Student: The target is a DUF2508 family protein from Clostridium: MSKDSLVDYIKSVLNGNHENARILKAIDETKLEIEAAKSVFDSVDDPLLIEAAIYAEEAARKRYSHLMTLAKQRGITVNRNYILSKNIKFAE

The starting design is an 89-residue minibinder: SLARAQSALNTWLSIRADNLADEAELEDKLAEVEAAAKNGTISKKKGKKEIKEIKDQIKYVEDFIADLDDSIARLKKYIAQLEAELHHH

This is the structural model for those sequences.
């Protein structure tokens, strides 16, 4: 394996770890978006704001489903957020 | 509107069905690993680790479905309120 091939391999591994961390972080953020939309739905009287909250939750749940599909395709175990968080911090 | 709320409900029911299918696949995988560990196809140590990982994934899916069911119940209540208002002429 040439020196340039080894460097390319190492970069590929590091990029893979960053993409997995990005997906898991996005899943966590989308769960918070769902909770926020539910809170708005519960707290407002205005029909337009109620419908906006329904649409916001629907969009977030569709995005969550897409992210879970990506995680499944990459073999990511969703319950491993702790390890990825340490990897992100360690890369400083 | 009532039509838009019903569309969102249908979307959430579809997502729920997809997650139920995912849970069923994980339950099947769990049964396979349990059998493999029991009959010695894999070591008991490896079997215990894999069983825990699969059970953690099942719990995550079950928690998501429970949260979605809460949202479905609230949306059904909202739809019923809209339907009652439309029948009030």
């Amino acid at each position: 394996m040439s020196k340039d091939s080894l460097v390319d391999y190492i970069k590929s591994v590091l990029n893979g770890n960053h993409e997995n961390a990005r997906i898991l972080k996005a899943i966590d953020e989308t769960k918070l978006e769902i909770e926020a939309a539910k809170s708005v739905f519960d707290s407002v009287d205005d029909p337009l704001l109620i419908e906006a909250a329904i649409y916001a939750e629907e969009a977030a749940r569709k995005r969550y489903s897409h992210l879970m599909t990506l995680a499944k395709q990459r073999g990511i175990t969703v319950n491993r957020n702790y390890i990825l968080s340490k990897n992100i911090k360690f890369a400083e | 509107s009532l039509a838009r709320a019903q569309s969102a409900l249908n979307t959430w029911l579809s997502i729920r069905a997809d997650n139920l299918a995912d849970e069923a696949e994980l339950e099947d995988k769990l049964a396979e690993v349990e059998a493999a560990a029991k009959n010695g196809t894999i070591s008991k140590k490896k079997g215990k680790k894999e069983i825990k990982e699969i059970k953690d994934q099942i719990k995550y899916v079950e928690d998501f479905i429970a949260d979605l069911d809460d949202s479905i119940a609230r949306l059904k209540k909202y739809i019923a309120q809209l339907e009652a208002e439309l029948h009030h002429h």

Where do they meet?

Tutor: On a mostly helical face of the target. The binder's first helix lies against target Glu57, Glu58 and Arg61. Its second runs from a target loop around Val78, past Tyr64 and Arg61, to Phe41, Asp42 and Ile54. Every structure and effect on binding here is a model's prediction, with nothing measured.

Student: What comes of phenylalanine in place of Trp12?

Tutor: Computed binding goes up, and this mutant becomes the current lead. Both rings reach from the first helix to target Glu57, Glu58 and Arg61. The smaller one may fit more comfortably, though the unchanged contacts don't explain the gain.

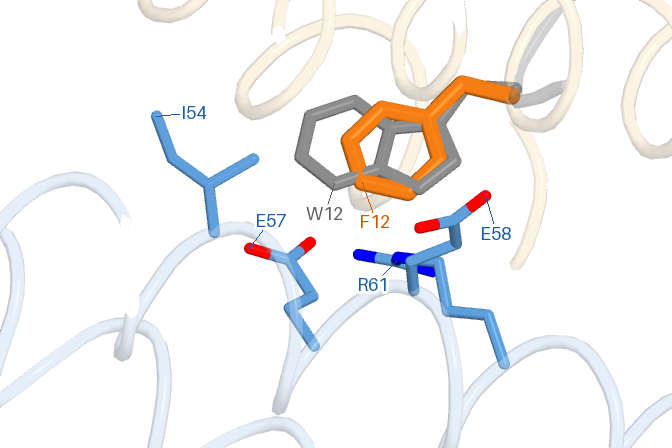
Phenylalanine (orange) in place of Trp12 (gray), with target Ile54, Glu57, Glu58 and Arg61 in blue. Throughout, dashed lines are the polar contacts of just the one model drawn; the text goes by what most predictions agree on, which may be fewer bonds.

Student: And phenylalanine in place of Arg4?

Tutor: The score is about level, so Arg4 stays. Arginine rests against target Tyr55 and hydrogen-bonds to it, while phenylalanine touches Glu51, Ile54 and Tyr55. Broader packing may offset the lost bond.

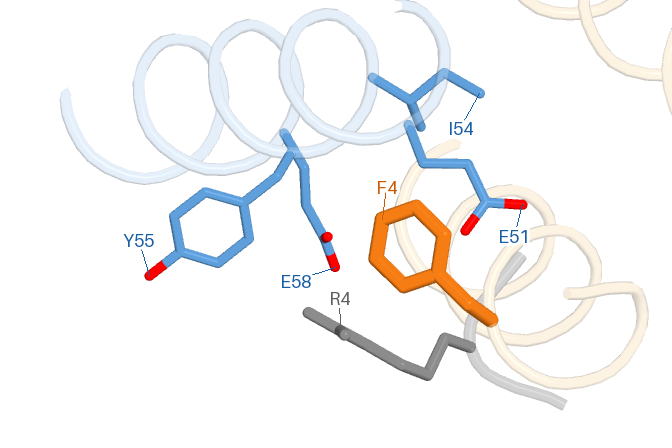
Phenylalanine in place of Arg4, with target Glu51, Ile54, Tyr55 and Glu58.

Student: On the second helix, what about phenylalanine in place of Tyr60 with histidine in place of Arg74?

Tutor: Computed binding holds steady, and neither swap is kept. The ring at 60 loses its hydrogen bond to target Tyr64 but stays against Val78 and Asn79. Histidine still touches target Phe41, with a hydrogen bond replacing the salt bridge to Asp42.

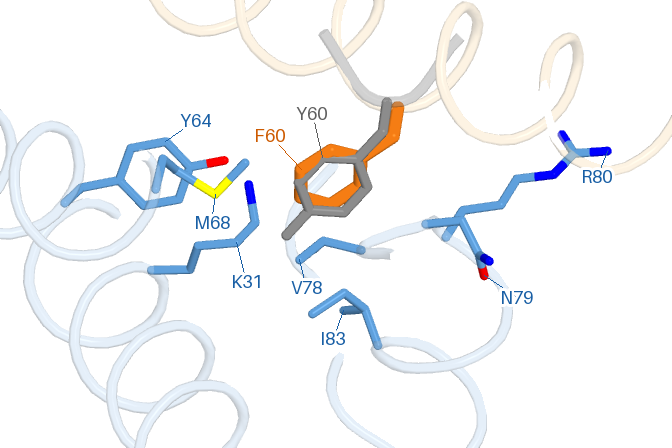
Phenylalanine in place of Tyr60, with target Lys31, Tyr64, Val78 and Asn79.

Student: Arginine in place of Phe64, together with tyrosine in place of Leu68?

Tutor: The modelled interface deteriorates sharply, so both are dropped. Position 64 still meets target Tyr64, and 68 still meets target Arg61. Added positive charge or bulk near that arginine could be responsible, but the two swaps can't be separated.

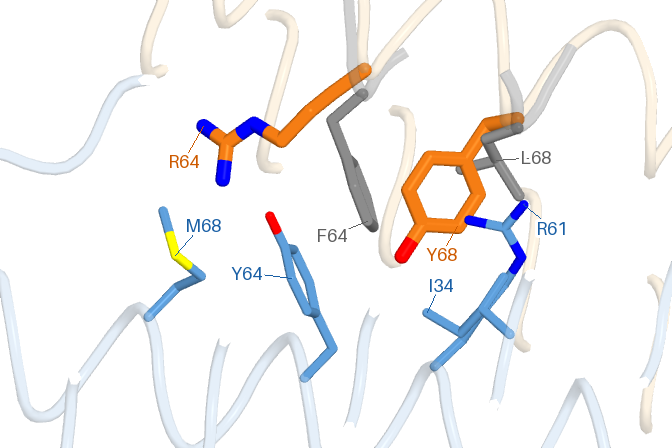
Arginine in place of Phe64 and tyrosine in place of Leu68, with target Arg61 and Tyr64.

Student: How about phenylalanine in place of Tyr60 with lysine in place of Arg74?

Tutor: This mutant is superior by the score and takes over as the current lead. Phe60 gives up the hydrogen bond to target Tyr64 and lies against Val78, Asn79, Arg80 and Ile83. Lys74 keeps the contact with target Phe41 and the salt bridge to Asp42. It loses arginine's hydrogen bond to the backbone of target Lys38, but also avoids that residue's positive charge, which may ease repulsion.

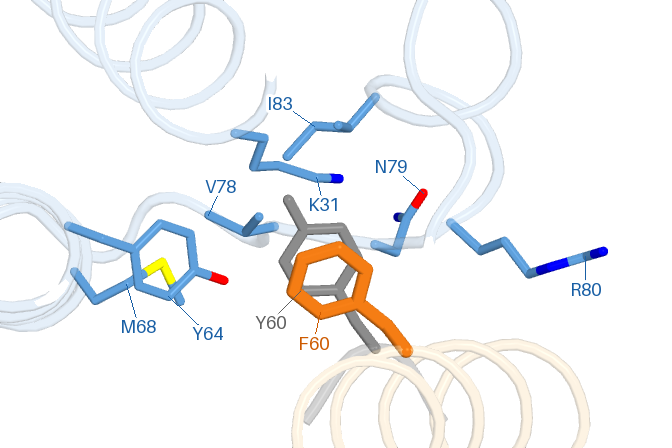
Phenylalanine in place of Tyr60, with target Val78, Asn79, Arg80 and Ile83.

Student: What follows from aspartate in place of Leu68 and threonine in place of Lys74?

Tutor: Computed binding goes down, and the pair is discarded. Asp68 gains a salt bridge to target Arg61, while the short, neutral Thr74 loses the one to Asp42. Binder Tyr78 also lets go of target Glu51. Those losses, or the cost of burying a charge at 68, may outweigh the new bridge.

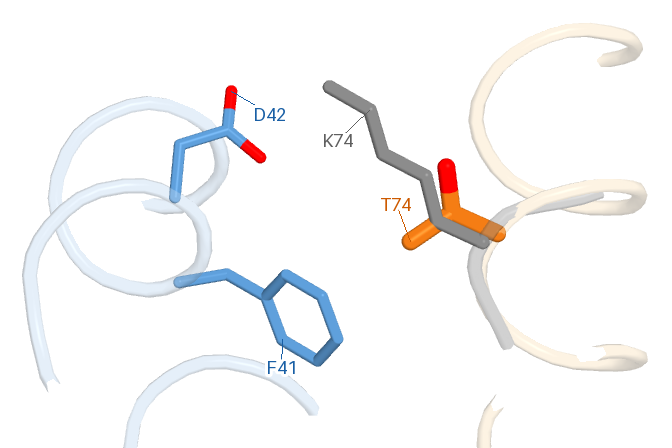
Threonine in place of Lys74, with target Phe41 and Asp42.

Student: And tyrosine back in place of Phe60?

Tutor: The score hardly moves, so Phe60 remains. The hydroxyl bonds to target Lys31 and Tyr64 without evident benefit. Since either ring serves, the earlier paired gain probably owes more to Lys74.

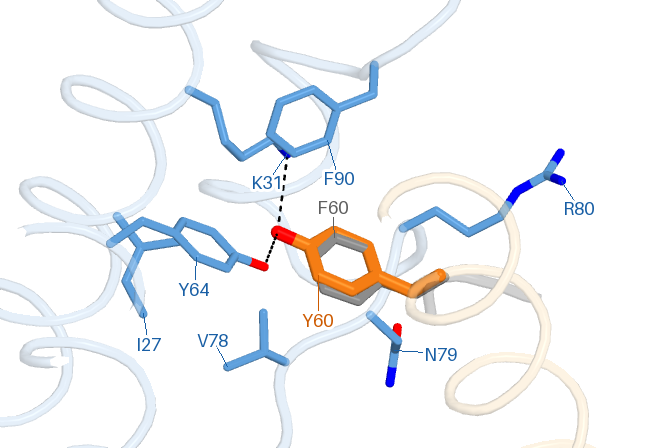
Tyrosine in place of Phe60, with target Lys31, Tyr64, Val78 and Asn79.

Student: What does serine in place of Gln57 do?

Tutor: It leaves computed binding much the same, and Gln57 stays. Glutamine leans on Thr77 in the target loop, which the shorter serine only grazes, so that contact seems to add little.

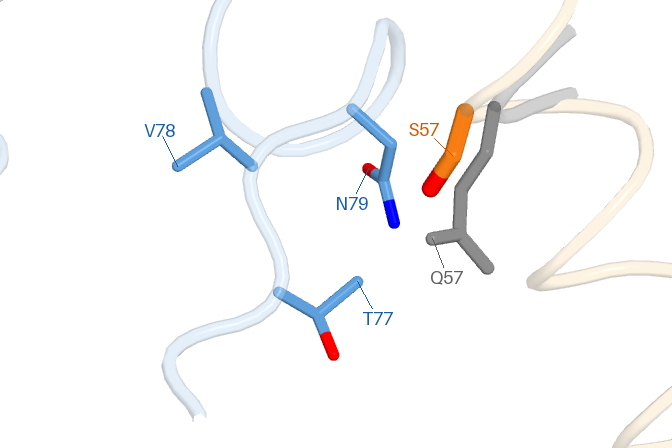
Serine in place of Gln57, with target Thr77, Val78 and Asn79.

Student: Tyrosine in place of Phe64?

Tutor: The modelled interface improves, making this the current lead. The binder's ring still rests on the target's Tyr64, loses touch with Phe90, and now hydrogen-bonds to Arg61. Adding a polar partner for that arginine while keeping aromatic packing plausibly helps, although contacts also shift elsewhere, with binder Tyr78 taking over from Lys74 against target Phe41.

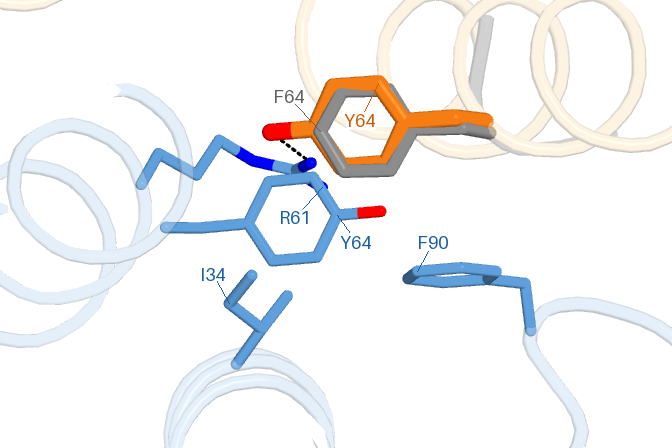
Tyrosine in place of Phe64, with target Ile34, Arg61, Tyr64 and Phe90.

Student: How does alanine in place of Lys59 fare?

Tutor: It roughly ties with the current lead and isn't adopted. Lysine sits near the like-charged target Arg80, and alanine makes a simple packing contact there instead. Any repulsion is apparently minor.

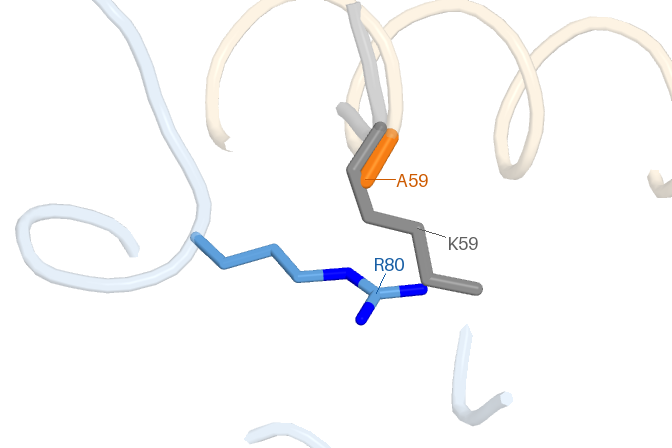
Alanine in place of Lys59, with target Arg80.

Student: And glycine in place of Asp56?

Tutor: Computed binding is essentially unchanged, so Asp56 stays. Without a side chain, the contact with target Asn79 nearly vanishes, suggesting that it too is dispensable.

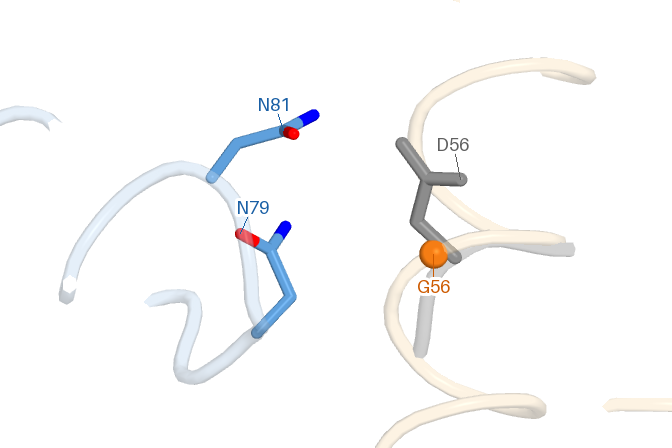
Glycine in place of Asp56, with target Asn79 and Asn81.

Student: On the first helix, what about arginine in place of Ile15?

Tutor: That mutant is far inferior by the score and is set aside. Isoleucine sits against target Arg61, so a second arginine might repel or crowd it. The model can't place this mutant reliably, which leaves no new contacts to check that idea against.

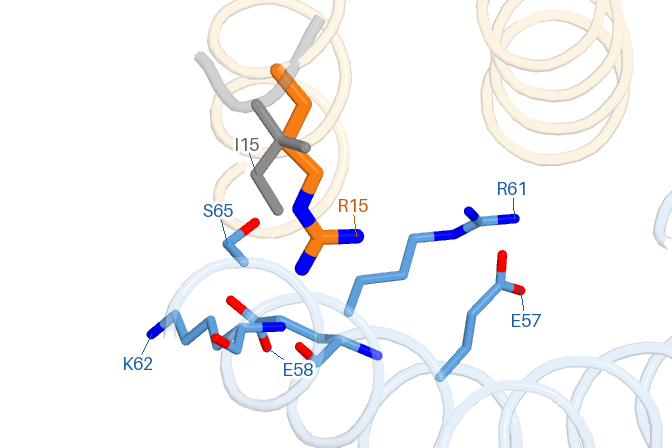
Arginine in place of Ile15, overlaid on the earlier design's pose, with target Glu58, Arg61, Lys62 and Ser65.

Student: Arginine in place of Lys49?

Tutor: There is no appreciable change in the score, and Lys49 is retained. Neither side chain makes lasting contact with the target from this part of the second helix, and the charge is the same.

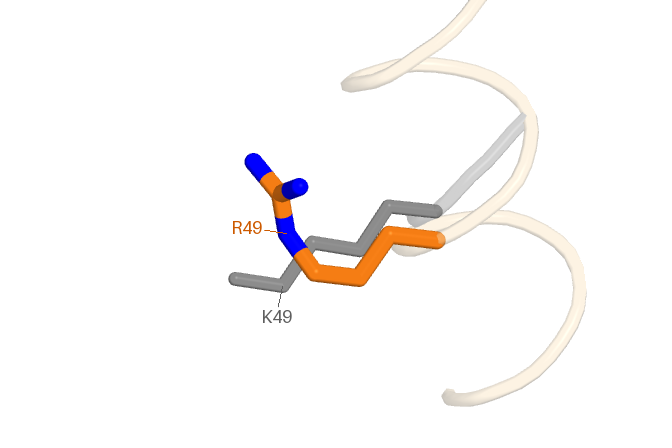
Arginine in place of Lys49, with no target residue near enough to draw.

Student: What of tyrosine in place of Phe12 plus glutamate in place of Lys74?

Tutor: Computed binding goes down steeply, so the current lead stands. The binder docks differently, with Tyr12 against target Ile54 and Glu58, away from Arg61. Glu74 has no stable partner, and its charge would be expected to repel target Asp42, which paired with lysine. Either swap could drive the move.

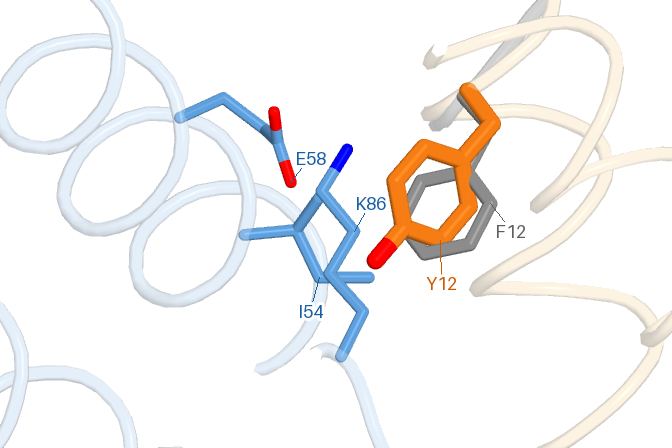
Tyrosine in place of Phe12, with the old binder overlaid on the new pose, near target Ile54, Glu58 and Lys86.

Student: And leucine in place of Phe12 with asparagine in place of Phe60?

Tutor: The modelled interface rates about the same, and neither is carried forward. Leu12 only brushes target Arg61, while Asn60 leaves the target loop and just skims Tyr64 and Met68. The contacts don't explain how losing both rings costs so little.

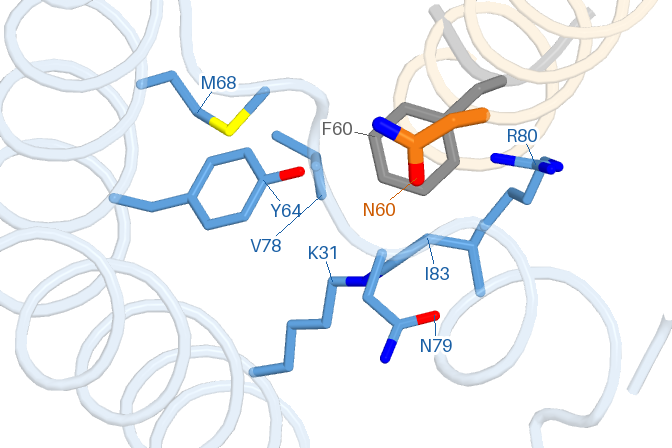
Asparagine in place of Phe60, with target Tyr64, Met68, Val78 and Asn79.

Student: What happens with asparagine in place of Asp67?

Tutor: Computed binding stays level, and Asp67 is kept. Its salt bridges to target Lys38 and Arg61 give way to hydrogen bonds with Glu35 and Arg61, plus contact with Phe90. A neutral polar group seems sufficient here.

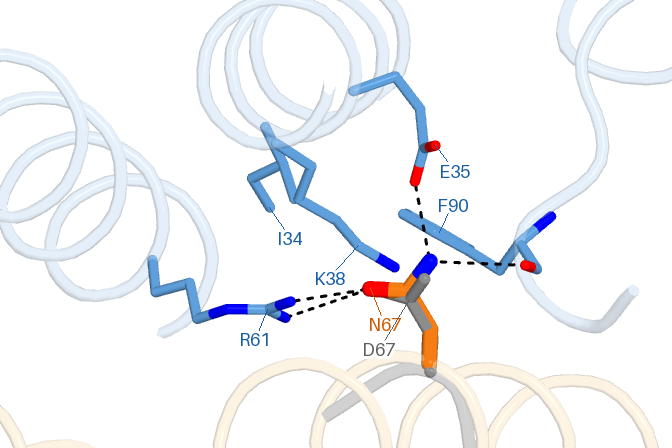
Asparagine in place of Asp67, with target Glu35, Lys38, Arg61 and Phe90.

Student: Leucine in place of Phe12, by itself?

Tutor: The modelled interface deteriorates badly, so Phe12 stays. The binder shifts, and position 12 leaves target Glu57, Glu58 and Arg61 for Ile54. A flat ring may help seat the helix across those long side chains, but that must depend on context, since leucine is tolerated alongside Asn60.

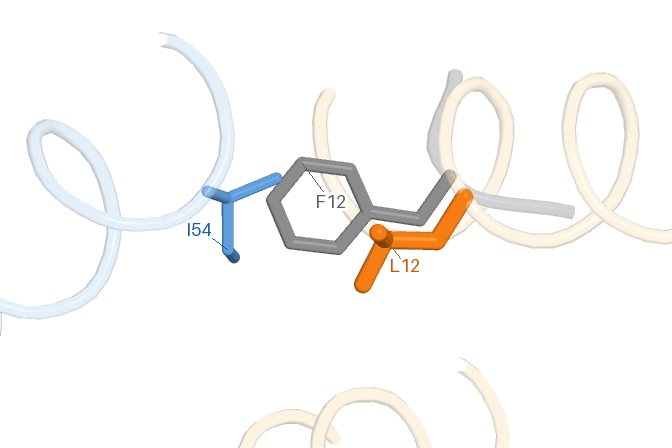
Leucine in place of Phe12, with the old binder overlaid on the new pose, near target Ile54.

Student: And leucine in place of both Phe12 and Lys59?

Tutor: This mutant is also far inferior by the score and isn't kept. The pose changes, putting Leu12 against target Phe41 and Ile54, while position 59 leaves target Arg80 and finds no regular partner. Leu12 alone produces a large drop, so it is the likelier cause.

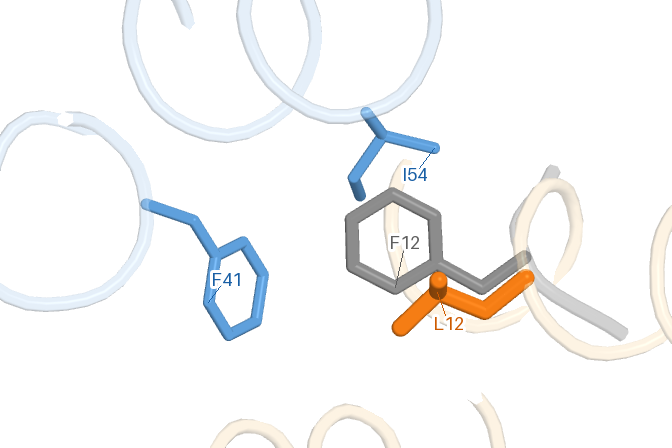
Leucine in place of Phe12, with the old binder overlaid on the new pose, near target Phe41 and Ile54.

Student: Which design comes out best overall?

Tutor: The one carrying Phe12, Phe60, Tyr64 and Lys74. It is far superior to the start by the score, and its interface is confidently predicted: SLARAQSALNTFLSIRADNLADEAELEDKLAEVEAAAKNGTISKKKGKKEIKEIKDQIKFVEDYIADLDDSIAKLKKYIAQLEAELHHH

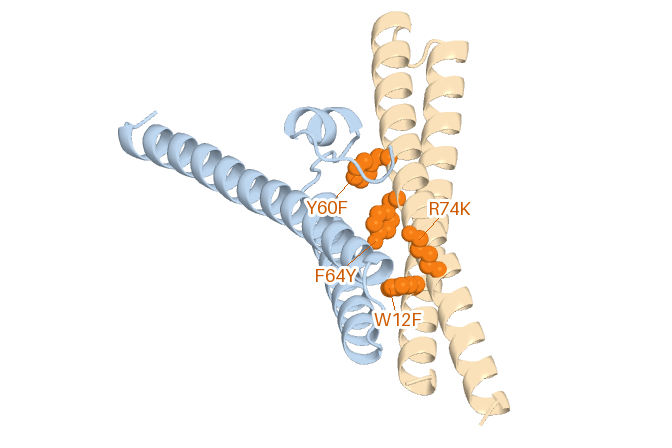
The final complex, with the target pale blue, the binder pale orange and the side chains that differ from the start as orange spheres.

Student: So what does this target want from a binder?

Tutor: The predictions favor surrounding target Arg61 with nonpolar packing and hydrogen-bond partners. On the binder, that means phenylalanine at 12, isoleucine at 15, leucine at 68, tyrosine at 64, and aspartate or asparagine at 67. They also favor lysine at 74, opposite target Asp42. Binder positions 56, 57, 59 and 60, near the target loop, look more forgiving.

They argue against arginine at 15 and, in most settings, leucine at 12. Arginine at 64, tyrosine at 12, tyrosine or aspartate at 68, and threonine or glutamate at 74 also look risky, though each appears only in a double mutant. An extra salt bridge or hydrogen bond is no guarantee of better computed binding, and the predicted gains all come from conservative swaps that refine existing contacts.